# Antibody Fv substitutions against a RelE family toxin

The target was a type II toxin-antitoxin system RelE family toxin from Desulfovibrionaceae. The site lay near its N-terminus, spanning a strand, a basic helical stretch and an acidic helix. All structures and binding outcomes here were computed, not measured.

Target sequence: MVRIEILKKAHRQLGKLPAAESDAIDDAIDALPSWPNCRNVKKLTDRAGYRLRAGAYRVFFQVEDGKVVITEVKKRNERTY

Starting Fv: VH: EVKLVESGGGLVKPGGSLKLSCAASGFNINSYNMSWVRQTADKRLEWVASIGYDRTIYYSGSVKGRFTISRDIARNILYLQMSSLRSEDTAMYYCARYGRYLSRTNHWGQGTLVTVSS VL: DVVVTQTPLSLPVSLGDQASISCRSSEVFQDSNGLYYIEWYLQKPGQSPKLLIYKDQFQGPGVPDRFSGSGSGTDFTLKISRVEAEDLGVYYCFDYQPDSSKFGGGTKLEIK

Here is the predicted structure of the unmutated complex.
Amino acid sequence: MVRIEILKKAHRQLGKLPAAESDAIDDAIDALPSWPNCRNVKKLTDRAGYRLRAGAYRVFFQVEDGKVVITEVKKRNERTY
Amino acid sequence: EVKLVESGGGLVKPGGSLKLSCAASGFNINSYNMSWVRQTADKRLEWVASIGYDRTIYYSGSVKGRFTISRDIARNILYLQMSSLRSEDTAMYYCARYGRYLSRTNHWGQGTLVTVSS
Amino acid sequence: DVVVTQTPLSLPVSLGDQASISCRSSEVFQDSNGLYYIEWYLQKPGQSPKLLIYKDQFQGPGVPDRFSGSGSGTDFTLKISRVEAEDLGVYYCFDYQPDSSKFGGGTKLEIK
């Protein structure tokens, strides 16, 4: 099982969401400690890293030695540059 | 919608017992750290007990040995069994949910009042 | 045992003032990124406590931008940039630890 870390930017994005949505994303993150055996994950084609689908949101993460680092949380269909 | 509803409070004599319930909806209590927090008449807040999603249980020193936290996962209810009650246990008892990865207590019930008096 | 000291006990203000509340804890837990497990709550009369700030600096759901938290080590501060009438009530800091969580004694924010 790998450790989950959430960066400050992702915390700010999550913390301002309605409680129901941030809770649902917190629950969806529970798939990631089983990395690489995770459901709802896709490798990104245009940049490094991965995204986890969590309802209307995408949870962006990278994998480092012994941990999954969550970098951003964005609503589906928003641009990611 | 996450919802926590406490019940079971009341008036009880010193040395008595009381069992509090917290009915949870909108989530599974076995997936979160759950806690009881109490508030005395002077408005001080005190953490009482917690049960983790990993089943680890902790008690504050003021209640250890007298109170038992437990849960019924099938019914989604958190319990606090209180025994050997004292006047200083008089408080409003809240049920609260701590997040898993966000690591915050963002959901509280409305509370249930326990009065320990002769 | 963890000791959490919150000052002041009462903070009289005029609407529109900046307000600052201090919390000192004898022992503060950190995550692997060094973020502190310090939370701030507001309790209005007749209501349950409501989360304002978690991990010392991040706003909870629906919390206005005028609320900010900061600190390091054992000393933490909640600031309100411009107090509004809805901000009146009792503020608590909270030191989360799995086996010894502790609240500060509270700070009543009230009109002068």

Numbering is sequential along each chain. Binder residues are marked HC (heavy chain) or LC (light chain), and unmarked residues belong to the target. Each round began from, and was compared with, the best design so far.

## Round 1

HC Y101F/R104E altered two CDR-H3 residues. HC Tyr101 had rested against Ile4, Ile29, Asp30 and Pro33, hydrogen bonding to Asp30 and, through a backbone contact, Asp26. HC Arg104 had hydrogen bonded to Ser22. The variant ranked worse and could not be placed reliably. The missing hydroxyl or the new carboxylate near an acidic helix may have been responsible.

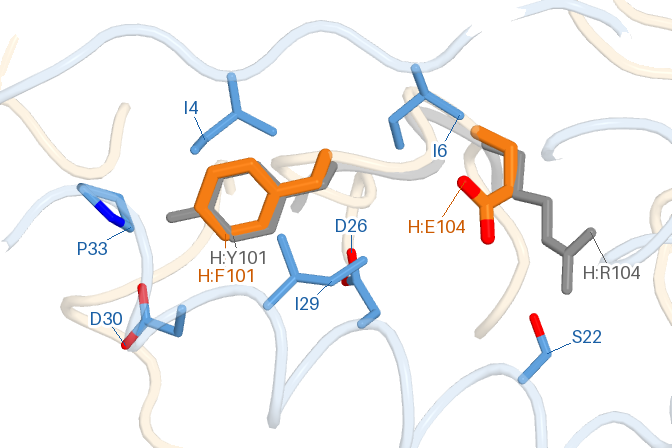
HC Y101F/R104E near Ile4, Ser22, Asp26 and Asp30, with old side chains gray, new ones orange and target residues blue. Throughout, dashed lines are the polar contacts of just the one model drawn; a bond that most other predictions lack is treated as absent in the text.

## Round 2

HC N106H/H107N swapped two hydrogen-bond partners of Asp23, while LC K55E replaced a CDR-L2 lysine that grazed His11. Predicted binding was weaker, and the binding mode was uncertain. Asp23 may require a particular donor geometry, although the charge reversal could also have contributed.

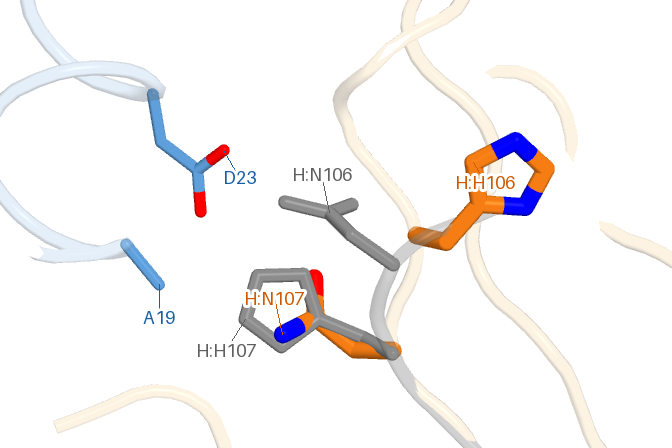
HC N106H/H107N near Ala19 and Asp23, with the variant laid onto the earlier pose.

## Round 3

HC Y101H/L102I/R104D changed both round 1 positions plus HC Leu102, which had contacted Ile6, Leu14 and Asp26. The design ranked far worse, with no dependable pose. A more polar ring and a beta-branched neighbour may have fitted the hydrophobic patch poorly, and the aspartate risked repulsion.

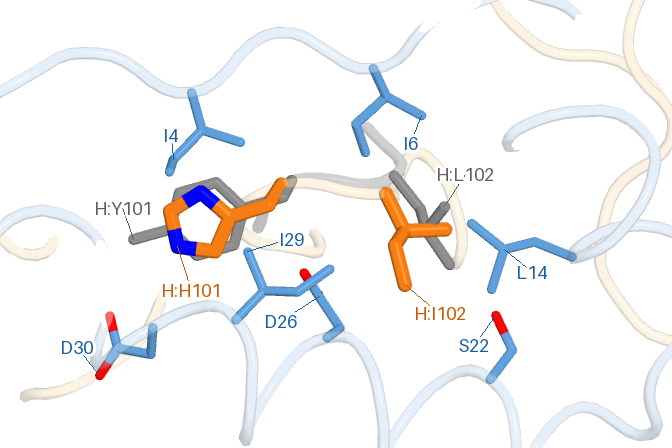
HC Y101H/L102I near Ile4, Ile6, Leu14, Asp26 and Asp30.

## Round 4

HC Y32E/Y101S and LC Y54R removed three tyrosines: HC Tyr32 (CDR-H1) from Asp27, HC Tyr101 from its patch, and framework LC Tyr54 from His11. The variant greatly underperformed in silico. Its placement was unresolved, but lost aromatic packing and like charges facing both helices were plausible causes.

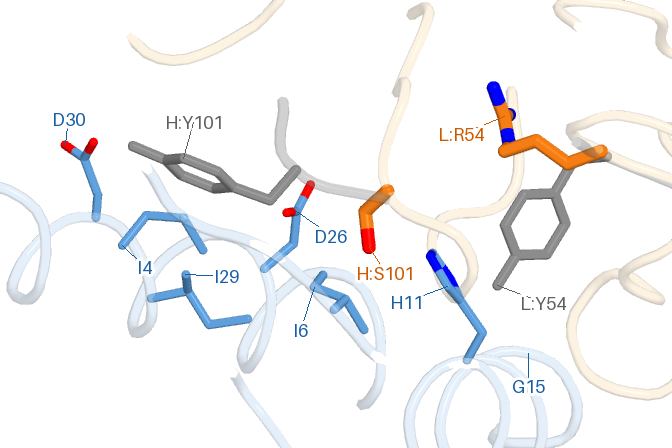
HC Y101S and LC Y54R near Ile4, His11 and Asp30, with the variant laid onto the earlier pose.

## Round 5

HC Y101V was paired with LC Q57E, at a CDR-L2 glutamine that only brushed Lys8 and Arg12. The modelled interface improved, and both substitutions were carried forward. HC Val101 kept the hydrophobic contacts and added Ile6, while LC Glu57 formed a salt bridge with Lys8. Either gain might have offset the hydrogen bonds lost from HC Arg104 to Ser22 and LC Ser32 to Glu5.

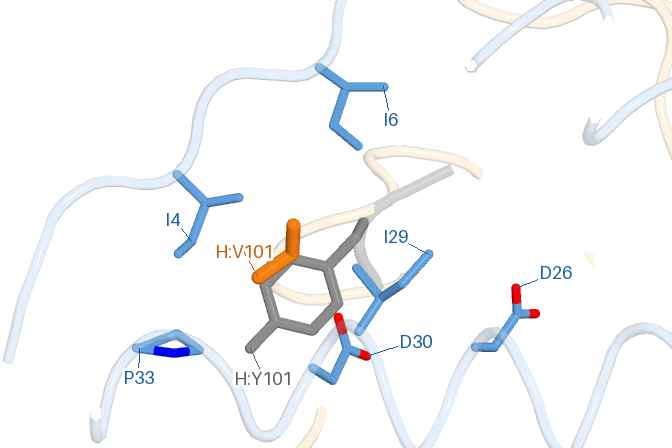
HC Y101V among Ile4, Ile6, Ile29, Asp30 and Pro33.

## Round 6

HC R100G and LC P61Y replaced residues that lay against Asp30 and Pro33, and against Ser22, respectively. The pair ranked worse. HC Gly100 made no lasting contact, LC Tyr61 met Leu17, and HC Tyr32 lost its bond to Asp27. Removing a positive charge beside Asp30 may have been costly.

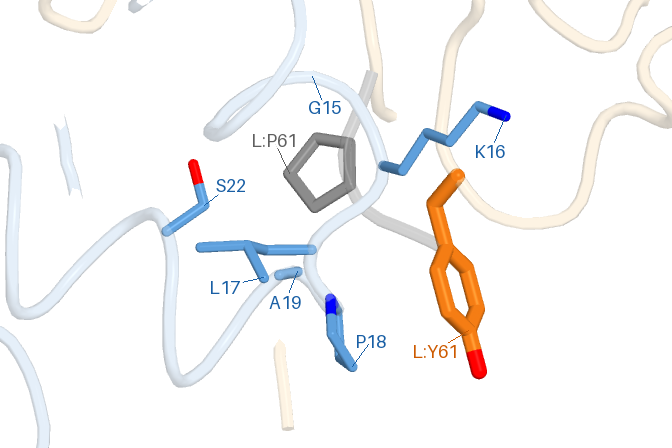
LC P61Y near Leu17, Ala19 and Ser22.

## Round 7

HC Y98R/G99L/V101Y rewrote part of CDR-H3. HC Tyr98 had no stable target contact, HC Gly99 skimmed Asp30, and HC Val101 covered the hydrophobic patch. The variant outperformed in silico and became the best design so far.

The pose shifted. HC Tyr101 hydrogen bonded to Asp26 and Asp30, HC Leu99 lay against Asp23 and Asp26, and HC Arg100 formed a salt bridge with Asp30. HC Arg100 and HC Leu102 gained backbone hydrogen bonds with Asp26. This network probably outweighed losses such as the HC Arg104 salt bridge to Asp26. HC Arg98 made no steady contact, leaving its role unexplained.

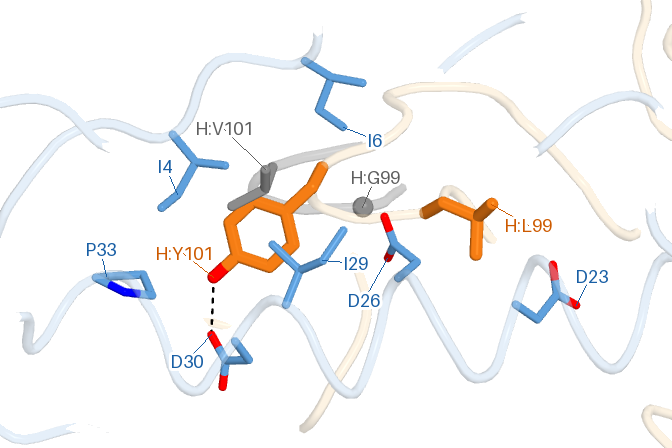
HC G99L/V101Y near Ile4, Asp23, Asp26 and Asp30.

## Round 8

HC Y101R came with LC F58W, at a CDR-L2 phenylalanine nestled against Lys8, His11 and Arg12. Predicted binding was much weaker, and no trustworthy pose emerged. Arginine may have suited the isoleucines poorly despite the nearby aspartates, or tryptophan may have been too bulky.

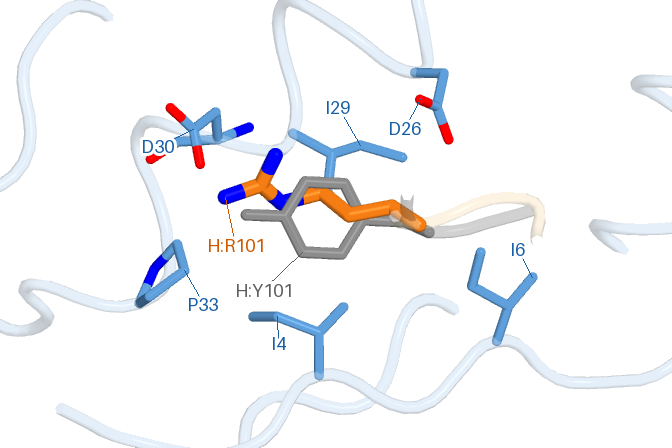
HC Y101R near Ile4, Asp26, Ile29 and Asp30, with the variant laid onto the earlier pose.

## Round 9

LC Y54M/E57G replaced the tyrosine that hydrogen bonded to His11 and the glutamate paired with Lys8. The modelled interface deteriorated sharply. LC Met54 touched Gly15 instead, and LC Gly57 lost contact. New hydrogen bonds to Asp23 and the Ile6 backbone apparently could not compensate.

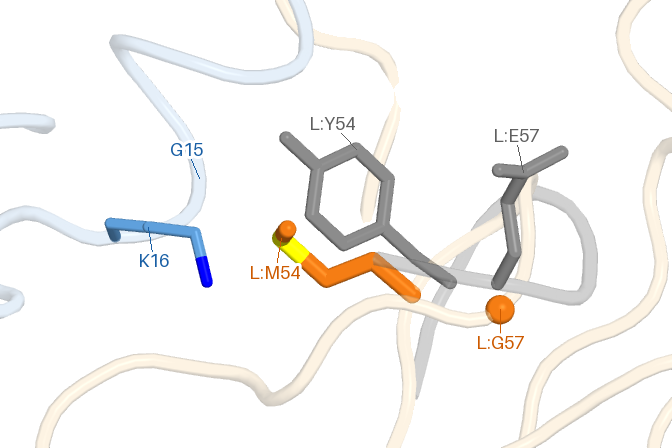
LC Y54M/E57G with Gly15 and Lys16, the old binder laid onto the new pose.

## Round 10

HC L99K and LC E57Q changed the leucine against Asp23 and Asp26 and the partner of Lys8. The result ranked far worse. HC Lys99 formed a salt bridge with Asp27, but HC Arg100 lost its backbone bond with Asp26, and LC Gln57 hardly reached Lys8 or Arg12. Those losses likely outweighed the new ion pair.

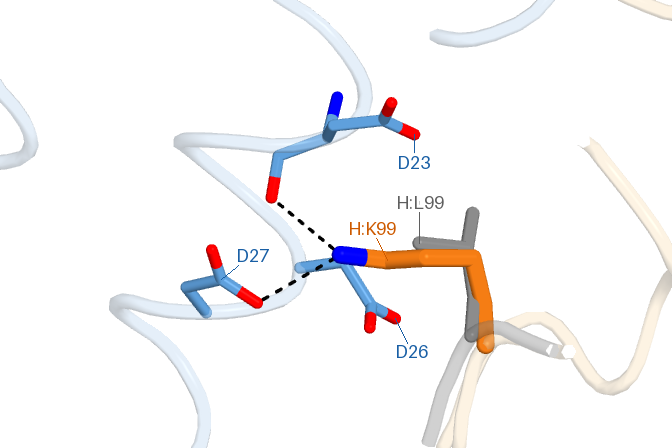
HC L99K near Asp23, Asp26 and Asp27.

## Round 11

LC N33R/E57W replaced a CDR-L1 hydrogen-bond partner of Glu5 and, again, the partner of Lys8. Predicted binding was essentially unchanged, and neither substitution was kept. LC Arg33 formed salt bridges with Glu5 and Glu64, though close to the positive Lys67, while LC Trp57 only grazed Lys8. Gains and losses may have cancelled.

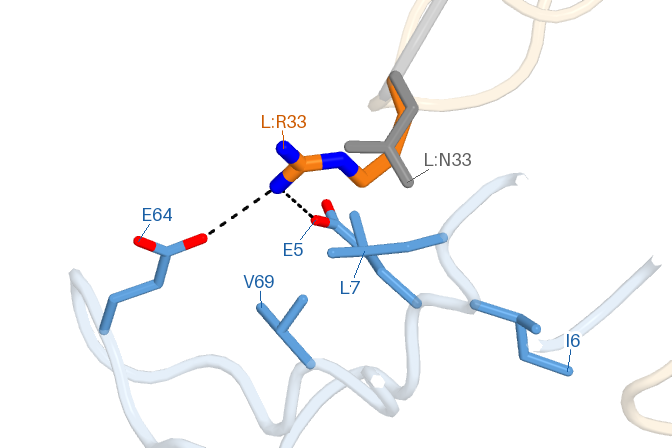
LC N33R near Glu5, Leu7 and Glu64.

## Round 12

HC L99G alone removed the side chain lying against Asp23 and Asp26. The variant was predicted to bind more tightly and was carried forward. HC Gly99 scarcely touched Asp26, but hydrogen bonds formed from HC His107 to Asp23 and from LC Tyr54 to the His11 backbone. Removing nonpolar bulk beside two carboxylates probably let the loop settle better.

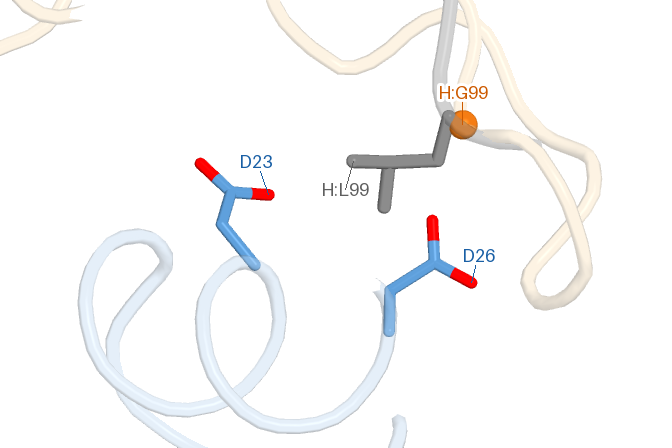
HC L99G beside Asp23 and Asp26.

## Round 13

HC R104T shortened a residue that hydrogen bonded to Ser22 and the Gly15 backbone. Predicted binding was far weaker. HC Thr104 held no contact, and LC Glu57 lost a salt bridge with Arg12. Arginine's reach and positive charge likely mattered here.

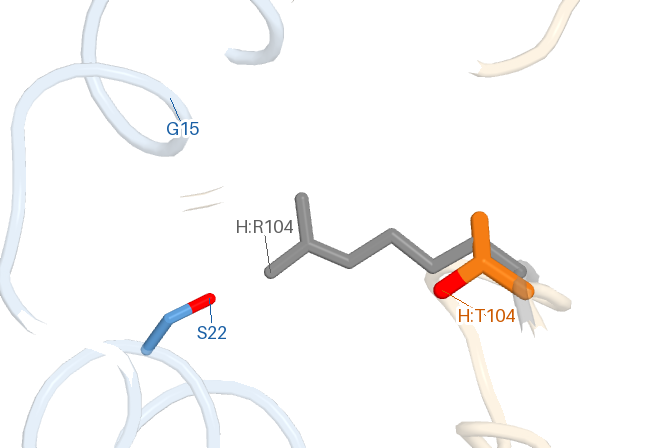
HC R104T near Gly15 and Ser22.

## Round 14

HC Y101F/R104S revisited the partners of Asp30 and Ser22, alongside LC L35Y at a CDR-L1 leucine touching Lys8. The design ranked far worse. LC Tyr35 gained a hydrogen bond to the Lys8 backbone, but HC Phe101 lacked the bond to Asp30 and HC Ser104 only brushed Ser22. Given round 13, losing the arginine could explain much of the decline.

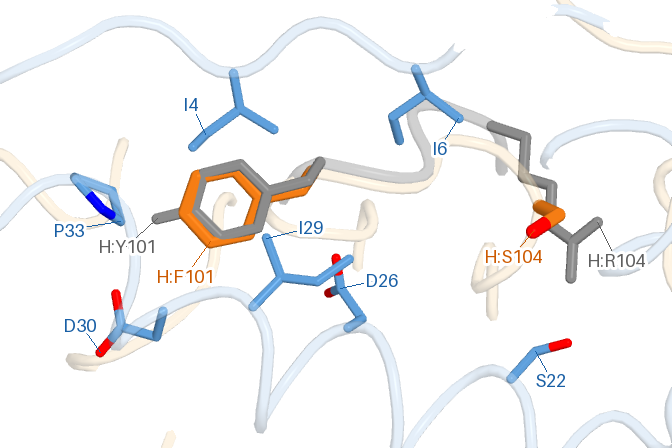
HC Y101F/R104S near Ile4, Ser22, Asp26 and Asp30.

## Round 15

HC Y101S alone removed the ring spanning Ile4, Asp26, Ile29, Asp30 and Pro33. It underperformed in silico. HC Ser101 still hydrogen bonded to Asp30 but packed only against Ile4, and HC Arg100 lost its bonds with Asp26 and Asp30. A hydroxyl without hydrophobic coverage seemed insufficient.

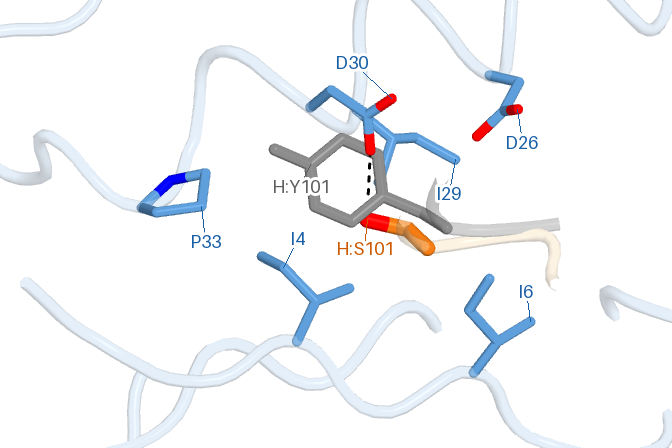
HC Y101S near Ile4, Ile29, Asp30 and Pro33.

## Round 16

HC Y101L and LC S32L/F58N replaced that same tyrosine, a CDR-L1 serine bonded to Glu5, and the phenylalanine against Lys8, His11 and Arg12. The variant ranked far worse, with an uncertain pose. Since valine had been tolerated at HC 101, the LC substitutions may have contributed, but none was tested alone.

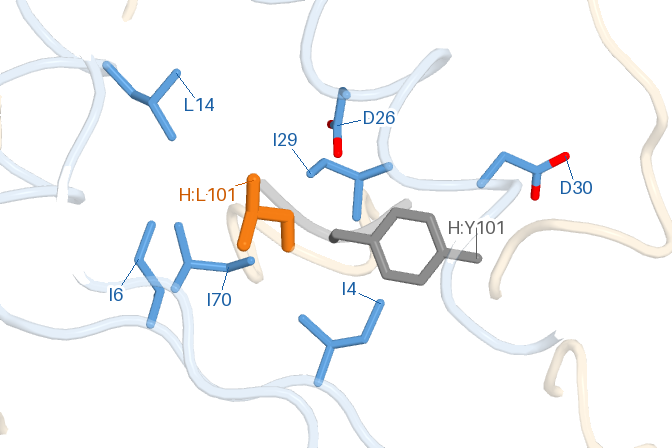
HC Y101L near Ile4, Ile6, Ile29 and Asp30.

## The best design and what the target wants

The round 12 design was best overall, ranking far better than the start with a confidently predicted interface. It differed only by HC Y98R and LC Q57E.

Final Fv: VH: EVKLVESGGGLVKPGGSLKLSCAASGFNINSYNMSWVRQTADKRLEWVASIGYDRTIYYSGSVKGRFTISRDIARNILYLQMSSLRSEDTAMYYCARRGRYLSRTNHWGQGTLVTVSS VL: DVVVTQTPLSLPVSLGDQASISCRSSEVFQDSNGLYYIEWYLQKPGQSPKLLIYKDEFQGPGVPDRFSGSGSGTDFTLKISRVEAEDLGVYYCFDYQPDSSKFGGGTKLEIK

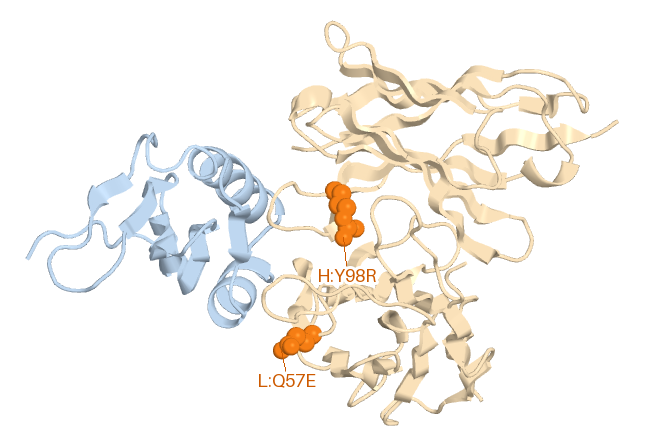
The final complex, with the target pale blue, the binder pale orange and side chains differing from the start as orange spheres.

On the acidic helix, the predictions favored positive charges and hydrogen-bond donors: HC Arg97, HC Asn106 and HC His107 at Asp23, HC Tyr32 at Asp27, HC Arg100 at Asp30, and HC Arg104 reaching Gly15 and Ser22. HC 101 needed hydrophobic coverage of Ile4, Ile29 and Pro33, with tyrosine also bonding to Asp30, while HC Leu102 covered Leu14. Glycine was preferred over leucine at HC 99. HC Arg98 was retained, but its contribution was never isolated.

On the basic stretch, the predictions favored LC Glu57 facing Lys8 and Arg12, flanked by aromatic LC Tyr54 and LC Phe58 around His11. They argued against short or acidic residues at HC 104, serine at HC 101, and, less certainly, removing the LC Glu57 salt bridges without compensation.